# A helical minibinder against a DUF1844 protein

The starting design is a 94-residue helical minibinder that lays its first two helices against the target, a DUF1844 domain-containing protein from Planctomycetota.

Target sequence: MALGDETGDVHAPPATLDFLIHTLFTQALMALGRIPNPITQQKMHNLPTAKHFIDTLAMLEQKTAGNRTADESRMLEEIQHQLRLMFMDEQAAGRASAVPTP

Starting design: SASKAEKKSDKAYAKEIMISAIVVLGMAKKAKDDAFFDRALKQFRKMAKNFSKKTAKLILKHLDLMEKLRDTAESAYEMVKKGGKEMKKILKKL

Co-folded model of the target and the binder:
């Protein structure tokens, strides 16, 4: 479990659950259209993409059960709660990127 | 000192961390959720320390700006705009 020497992968980002969680959360938030992309400064609304990232976080929570720090577990719970509320709000608003049927 | 390839990789992931910080902390400001903001900020500071010394210092400086903007920016949009501008400035230094 524990990494012995951090220098073994100099060219890669930290391989931590925290980094992955925040990456997925960021993608979901931008897809929900509630926060603009900081590079383009444009909002996008793609509910199918947001659902994908929300579902990915739920899968990650399930697959990592029993193998997380307290901080990791708290963050996962908090961000999933926030994302579900935002997703419901965006669905209720009926904005242009309503979830299409597959 | 780090190789050219290592500096390019460090820069790309520094960009990812700063984008995440802007988006996540911007959302927390929009939601007026200070407790979540503080927890997310702590997590981002922890992640920043996994980078090289120079890169970590610059990311932490960016996070200090994001913390200040919670109170000084009029909106999450302004916070995202100012955070993005500072990120672009930092990326030029890397």
């Amino acid at each position: 479990m524990a990494l012995g020497d951090e220098t073994g992968d100099v060219h890669a980002p930290p391989a931590t659950l925290d980094f992955l969680i925040h990456t997925l959360f960021t993608q979901a938030l931008m897809a929900l259209g509630r926060i603009p992309n900081p590079i383009t400064q444009q909002k996008m609304h793609n509910l199918p993409t947001a659902k994908h990232f929300i579902d990915t976080l739920a899968m990650l929570e399930q697959k990592t059960a029993g193998n997380r720090t307290a901080d990791e577990s708290r963050m996962l719970e908090e961000i999933q709660h926030q994302l579900r509320l935002m997703f419901m709000d965006e669905q209720a608003a009926g904005r242009a990127s309503a979830v299409p049927t597959p | 000192s780090a190789s050219k390839a290592e500096k390019k990789s460090d820069k790309a992931y520094a960009k990812e961390i700063m984008i995440s910080a802007i988006v996540v902390l911007g959302m927390a400001k929009k939601a007026k959720d200070d407790a979540f903001f503080d927890r997310a900020l702590k997590q981002f500071r922890k992640m920043a320390k996994n980078f090289s010394k120079k890169t970590a210092k610059l990311i932490l400086k960016h996070l200090d700006l994001m913390e200040k903007l919670r109170d000084t920016a009029e909106s999450a949009y302004e916070m995202v705009k100012k955070g993005g501008k500072e990120m672009k400035k930092i990326l030029k230094k890397l």

Binder helix 1 runs from the target's N-terminal loop, along the helix bearing Phe19, Phe25 and Leu29, to the loop around Pro38. Helix 2 reaches target His22, Met75 and Glu78, while helix 4 rests on target Pro36 and Pro38.

All structures and outcomes here come from computation, not from experiment. Each design is compared with the parent sequence, meaning the best one so far, and every mutation is in the binder.

## Helix 1 and the target's loops

Q: What does I19L do to the starting design?

A: It is predicted to diminish binding sharply. Binder Ile19 lies against target Pro38 and Ile39, and with leucine the binder cannot be placed reliably. The two side chains are equal in size, so the position of the branch may matter.

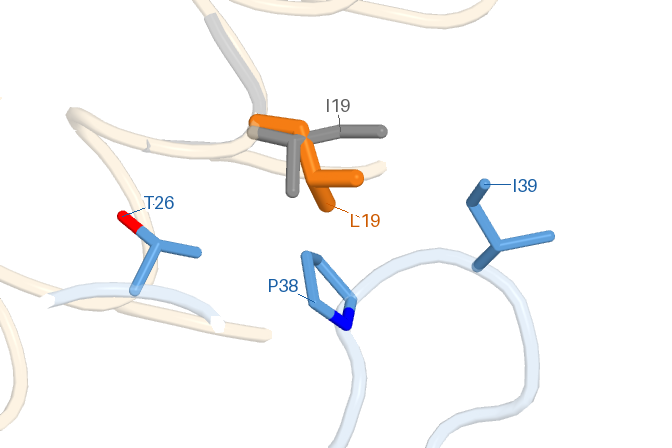
I19L laid onto the parent's pose near target Thr26, Pro38 and Ile39, with the old side chain gray, the new one orange and target residues blue. These views use one predicted model apiece and draw its polar contacts as dashes; the discussion ignores those that don't recur across predictions.

Q: How do V23A and N50G fare together?

A: The modelled interaction gets much weaker. Binder Val23 nestles among target Thr26, Leu29, Met30, Ile35 and Pro38, while binder Asn50 meets target Pro14. Shortening both leaves no trustworthy bound arrangement, and neither mutation can be blamed alone.

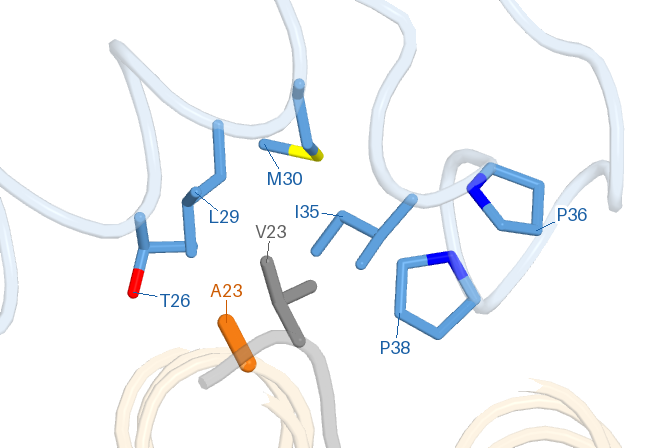
V23A among target Thr26, Leu29, Met30, Ile35 and Pro38.

Q: What follows from I17L?

A: Predicted affinity increases, and I17L is carried forward. Binder Ile17 rests on target Phe19, whereas leucine only grazes it here, so the local contact does not explain the gain. Binder Glu16, however, now touches and hydrogen-bonds to target Thr23, which suggests an indirect benefit.

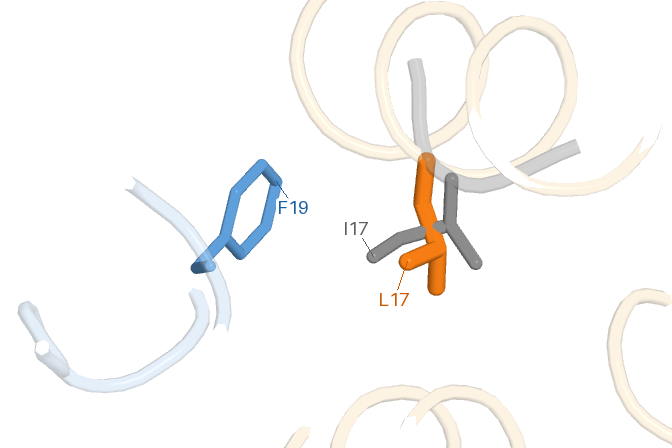
I17L beside target Phe19.

Q: What happens with K15L and I22F?

A: The pair is predicted to destabilize the complex severely. Binder Lys15 contacts target Ile39 and binder Ile22 contacts target Pro38, but the new design has no dependable placement. An aromatic ring may crowd this loop, although the lysine replacement could also contribute.

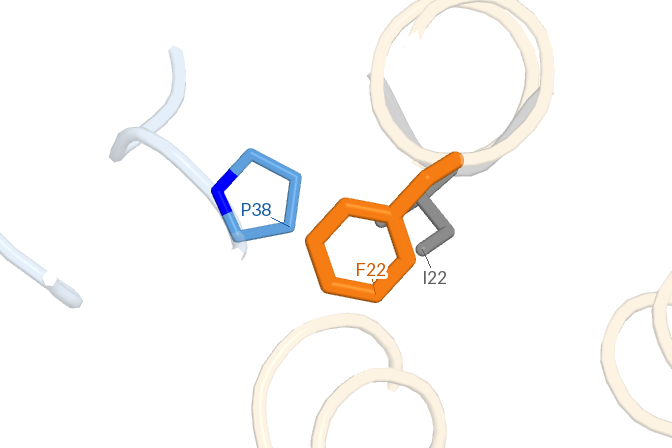
I22F laid onto the parent's pose beside target Pro38.

Q: How does V23A fare when paired with D10A?

A: Predicted affinity is essentially unchanged, and the parent sequence stays. Binder Ala23 merely brushes target Thr26, Leu29 and Ile35, while binder Ala10 settles against target His11, which aspartate hardly reached. A gain may offset a loss, or both mutations may matter little.

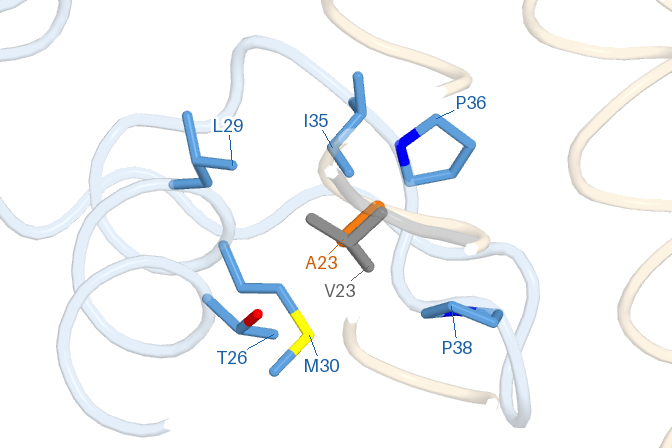
V23A with target Thr26, Leu29, Met30, Ile35 and Pro38.

## Helix 2 and the edges of the interface

Q: What is the effect of F36W with R39K?

A: The combination is computed to be highly unfavorable. Binder Phe36 fits against target Phe25, Glu78 and Ile79, and binder Arg39 forms a salt bridge with that glutamate. Both mutations keep the chemical class, yet no reliable complex emerges, hinting that size or shape matters at one or both sites.

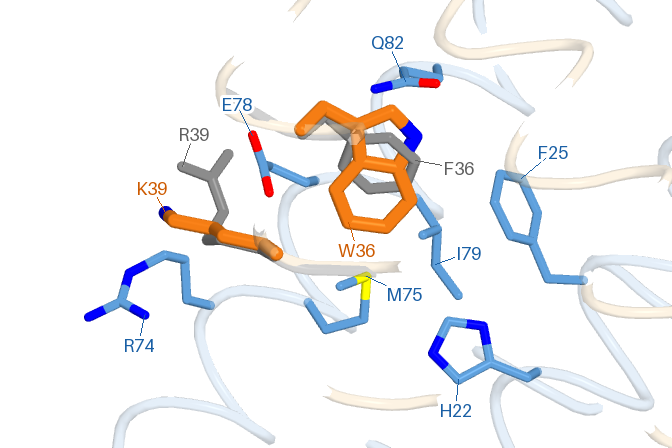
F36W and R39K laid onto the parent's pose near target Phe25, Arg74, Glu78 and Ile79.

Q: What do F51Y and K88E do?

A: Predicted affinity decreases steeply. Binder Tyr51 keeps phenylalanine's contact with target Pro13, while binder Glu88 gives up lysine's faint touch on target Ile39. Binder Glu16 also stops resting on target Thr23. These modest changes do not account for so large a drop.

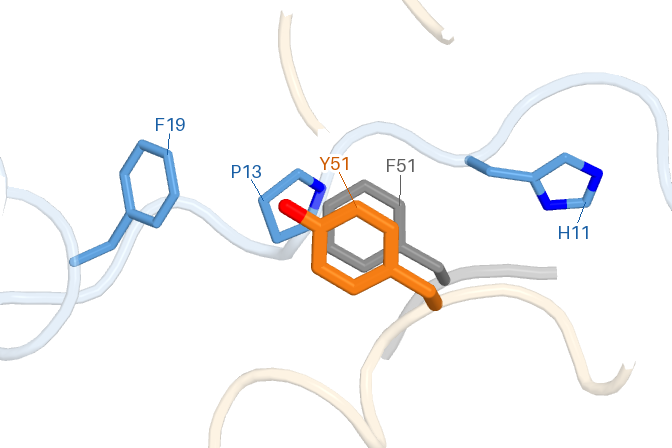
F51Y near target His11, Pro13 and Phe19.

Q: What about R39H alone?

A: This mutation is predicted to diminish binding greatly. Binder Arg39 pairs with target Glu78 while lying against the like-charged target Arg74, and with histidine the binder's placement becomes uncertain. Histidine is shorter and mostly neutral, so it probably cannot replace the salt bridge.

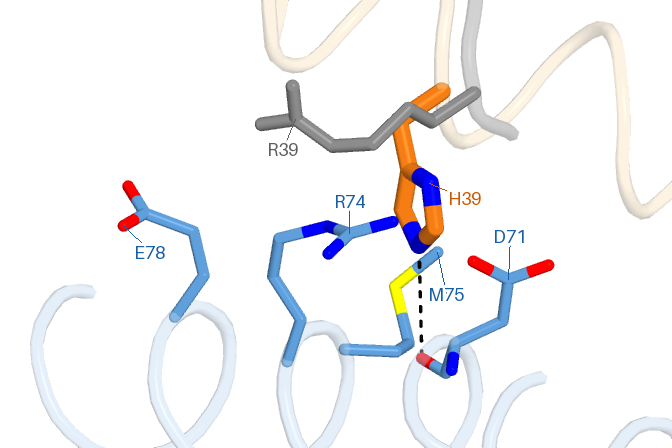
R39H near target Asp71, Arg74, Met75 and Glu78.

## Along helix 1 and around target His22

Q: How does S20T compare with the parent sequence?

A: The modelled interaction gets weaker. Binder Ser20 hydrogen-bonds to target Thr26, whereas threonine leans on target His22. Binder Met47 gains target Pro14, but binder Glu16 loses its hold on target Thr23, and binder Met27 leaves target Phe25. A branch so near the backbone may disturb how the helix sits.

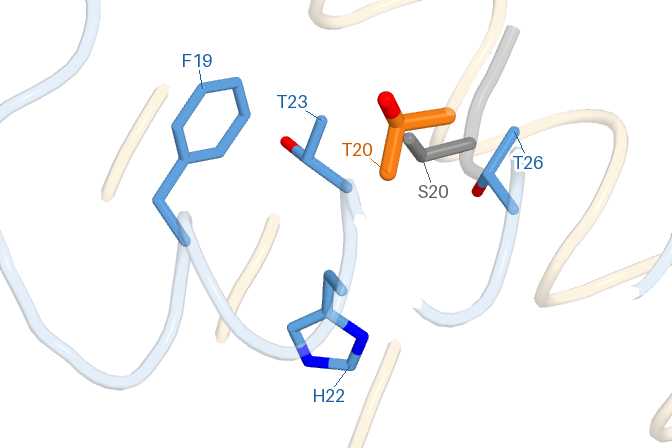
S20T among target Phe19, His22, Thr23 and Thr26.

Q: What comes of D10A with G26A?

A: The pair is predicted to boost binding greatly, and both mutations join I17L in the parent sequence. Binder Ala26 presses a methyl group against target Ile35, which glycine scarcely reached, while binder Ala10 only skims target Val10, His11 and Ala12. Binder Lys7 and Phe51 gain contacts with target Val10 and Phe19, respectively. Since D10A also appeared in a neutral design, G26A is a tempting explanation, but no design isolates it. Alanine's preference for helices could help at both sites.

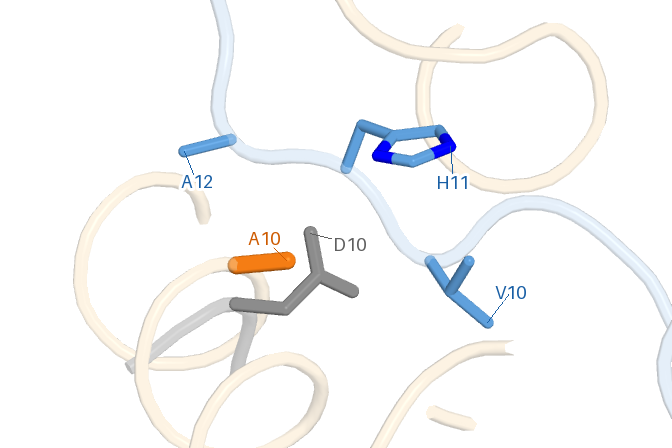
D10A beside target Val10, His11 and Ala12.

Q: What does S20M do?

A: It is computed to be about neutral and is not kept. Binder Met20 trades the hydrogen bond to target Thr26 for packing against target Phe19, His22 and Thr23, as binder Leu17, Met47 and Glu16 each lose packing on that patch. The hydrogen bond thus seems replaceable, perhaps because a flexible side chain can compensate.

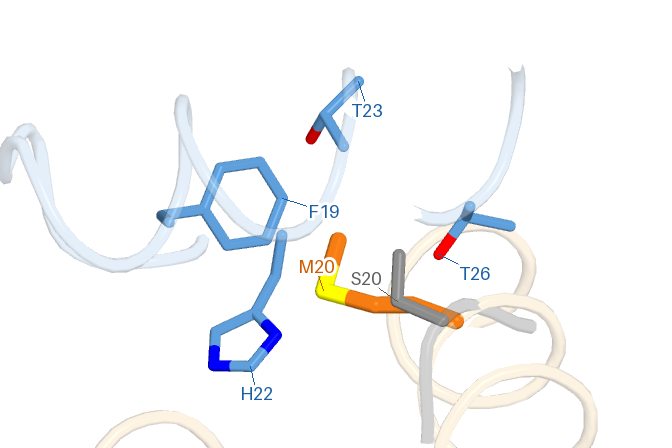
S20M among target Phe19, His22, Thr23 and Thr26.

Q: How does the design with Y13L and M47F fare?

A: Predicted affinity decreases. Binder Leu13 keeps target Ala12 but loses tyrosine's contacts with target Pro13 and Phe19. Binder Phe47 touches target Asp18, Phe19 and His22, as methionine did. Nearby, binder Phe51 moves from target Phe19 to Ala12, and binder Lys7 leaves target Val10. Poorer coverage of target Phe19 may be the cost, though the two mutations' effects cannot be separated.

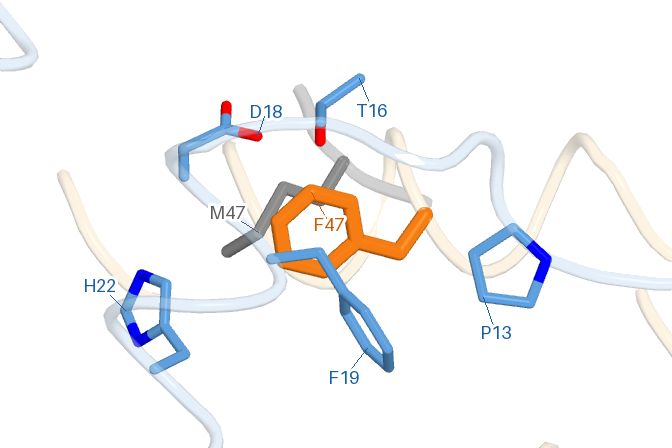
M47F near target Asp18, Phe19 and His22.

## Around target Phe25 and the proline loop

Q: What is the outcome of V24L?

A: It is predicted to destabilize the complex markedly. Binder Leu24 keeps valine's contact with target Phe25 and adds target Ile79, but the whole binder shifts. Its Glu16 and Leu17 come off target Phe19, and its Lys7 comes off target Val10. The longer side chain seems to act as a wedge, gaining locally at the expense of the rest of the helix.

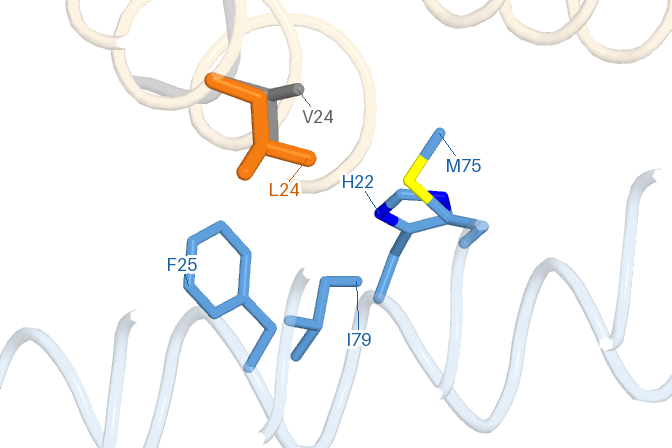
V24L near target His22, Phe25, Met75 and Ile79, with the old binder laid onto the new pose.

Q: What happens when F44N accompanies G84L?

A: The modelled interaction gets far weaker. Binder Phe44 lies against target His22 and binder Gly84 lightly touches target Pro38, but the mutant yields no credible bound structure. Losing an aromatic surface, adding bulk beside the loop, or both could be responsible.

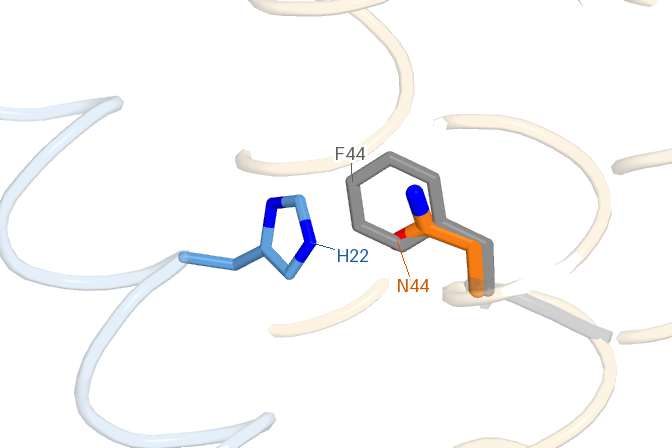
F44N laid onto the parent's pose beside target His22.

Q: How does Y13L fare when paired with M27Y?

A: The modelled interaction gets stronger, and both mutations are carried forward. Binder Tyr27 keeps methionine's contacts with target Phe25, Leu29, Ile35 and Met86 and adds a hydrogen bond to target Gln82. Binder Leu13 covers target Ala12 and Pro13. The gain comes even though binder Glu16 loses target Thr23 and binder Asp33 nears the like-charged target Glu78. A ring with a polar tip plausibly suits this hydrophobic patch and its polar rim, although the result belongs to the pair.

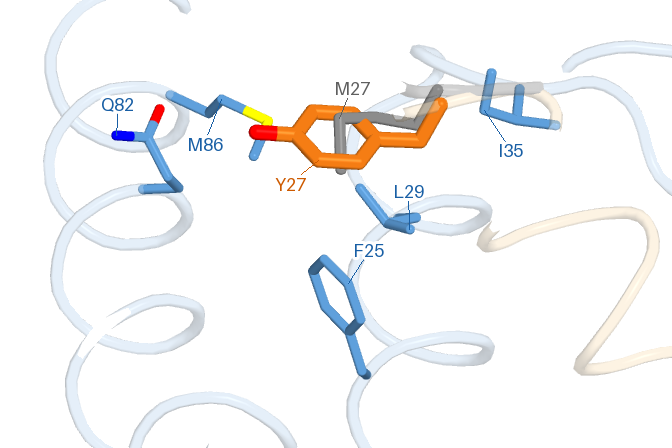
M27Y among target Phe25, Leu29, Ile35, Gln82 and Met86.

Q: What do Y27V and Y77H do together?

A: They are computed to be unfavorable. Binder Val27 still reaches target Leu29 and Ile35, but no longer Phe25, Gln82 or Met86. Binder His77 only grazes target Pro36, on which tyrosine rested, and binder Lys30 loses its hydrogen bond to the backbone of target Arg34. Both side chains shrink, so lost packing is a likely cause.

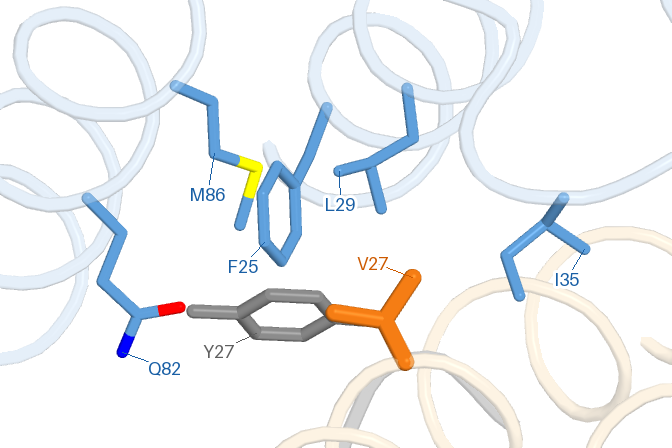
Y27V among target Phe25, Leu29, Ile35, Gln82 and Met86.

## The whole interface

The best design carries D10A, Y13L, I17L, G26A and M27Y. Its complex is modelled with confidence, and its predicted binding is far stronger than that of the start.

Final design: SASKAEKKSAKALAKELMISAIVVLAYAKKAKDDAFFDRALKQFRKMAKNFSKKTAKLILKHLDLMEKLRDTAESAYEMVKKGGKEMKKILKKL

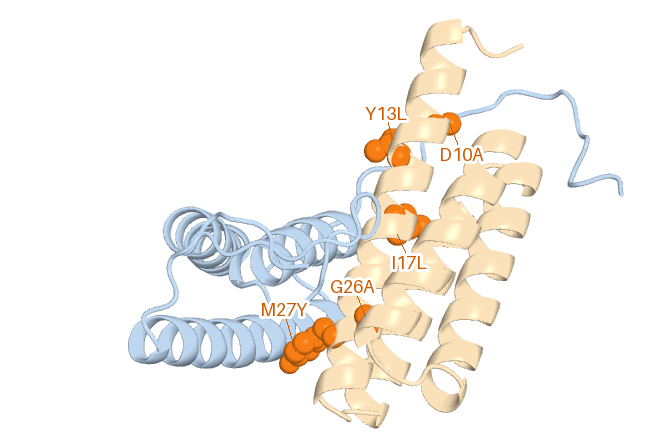
The final complex, with the target pale blue, the binder pale orange and side chains that differ from the start as orange spheres.

The predictions favor a closely fitted hydrophobic face on binder helix 1. That means isoleucines at 19 and 22 against target Pro38, valine at 24 against target Phe25, and leucine at 17 beside target Phe19. Alanine at 26 against target Ile35 and tyrosine at 27 reaching target Gln82 are also favored, each alongside a partner mutation, alanine at 10 and leucine at 13, respectively. Binder position 20 accepts serine or methionine.

On helix 2, the predictions favor arginine at 39 opposite target Glu78 and, on the weaker evidence of paired mutations, phenylalanines at 36 and 44. They argue against leucine at 19 or 24, threonine at 20 and histidine at 39, and more tentatively against extra bulk beside target Pro38 or smaller side chains at binder positions 27 and 77.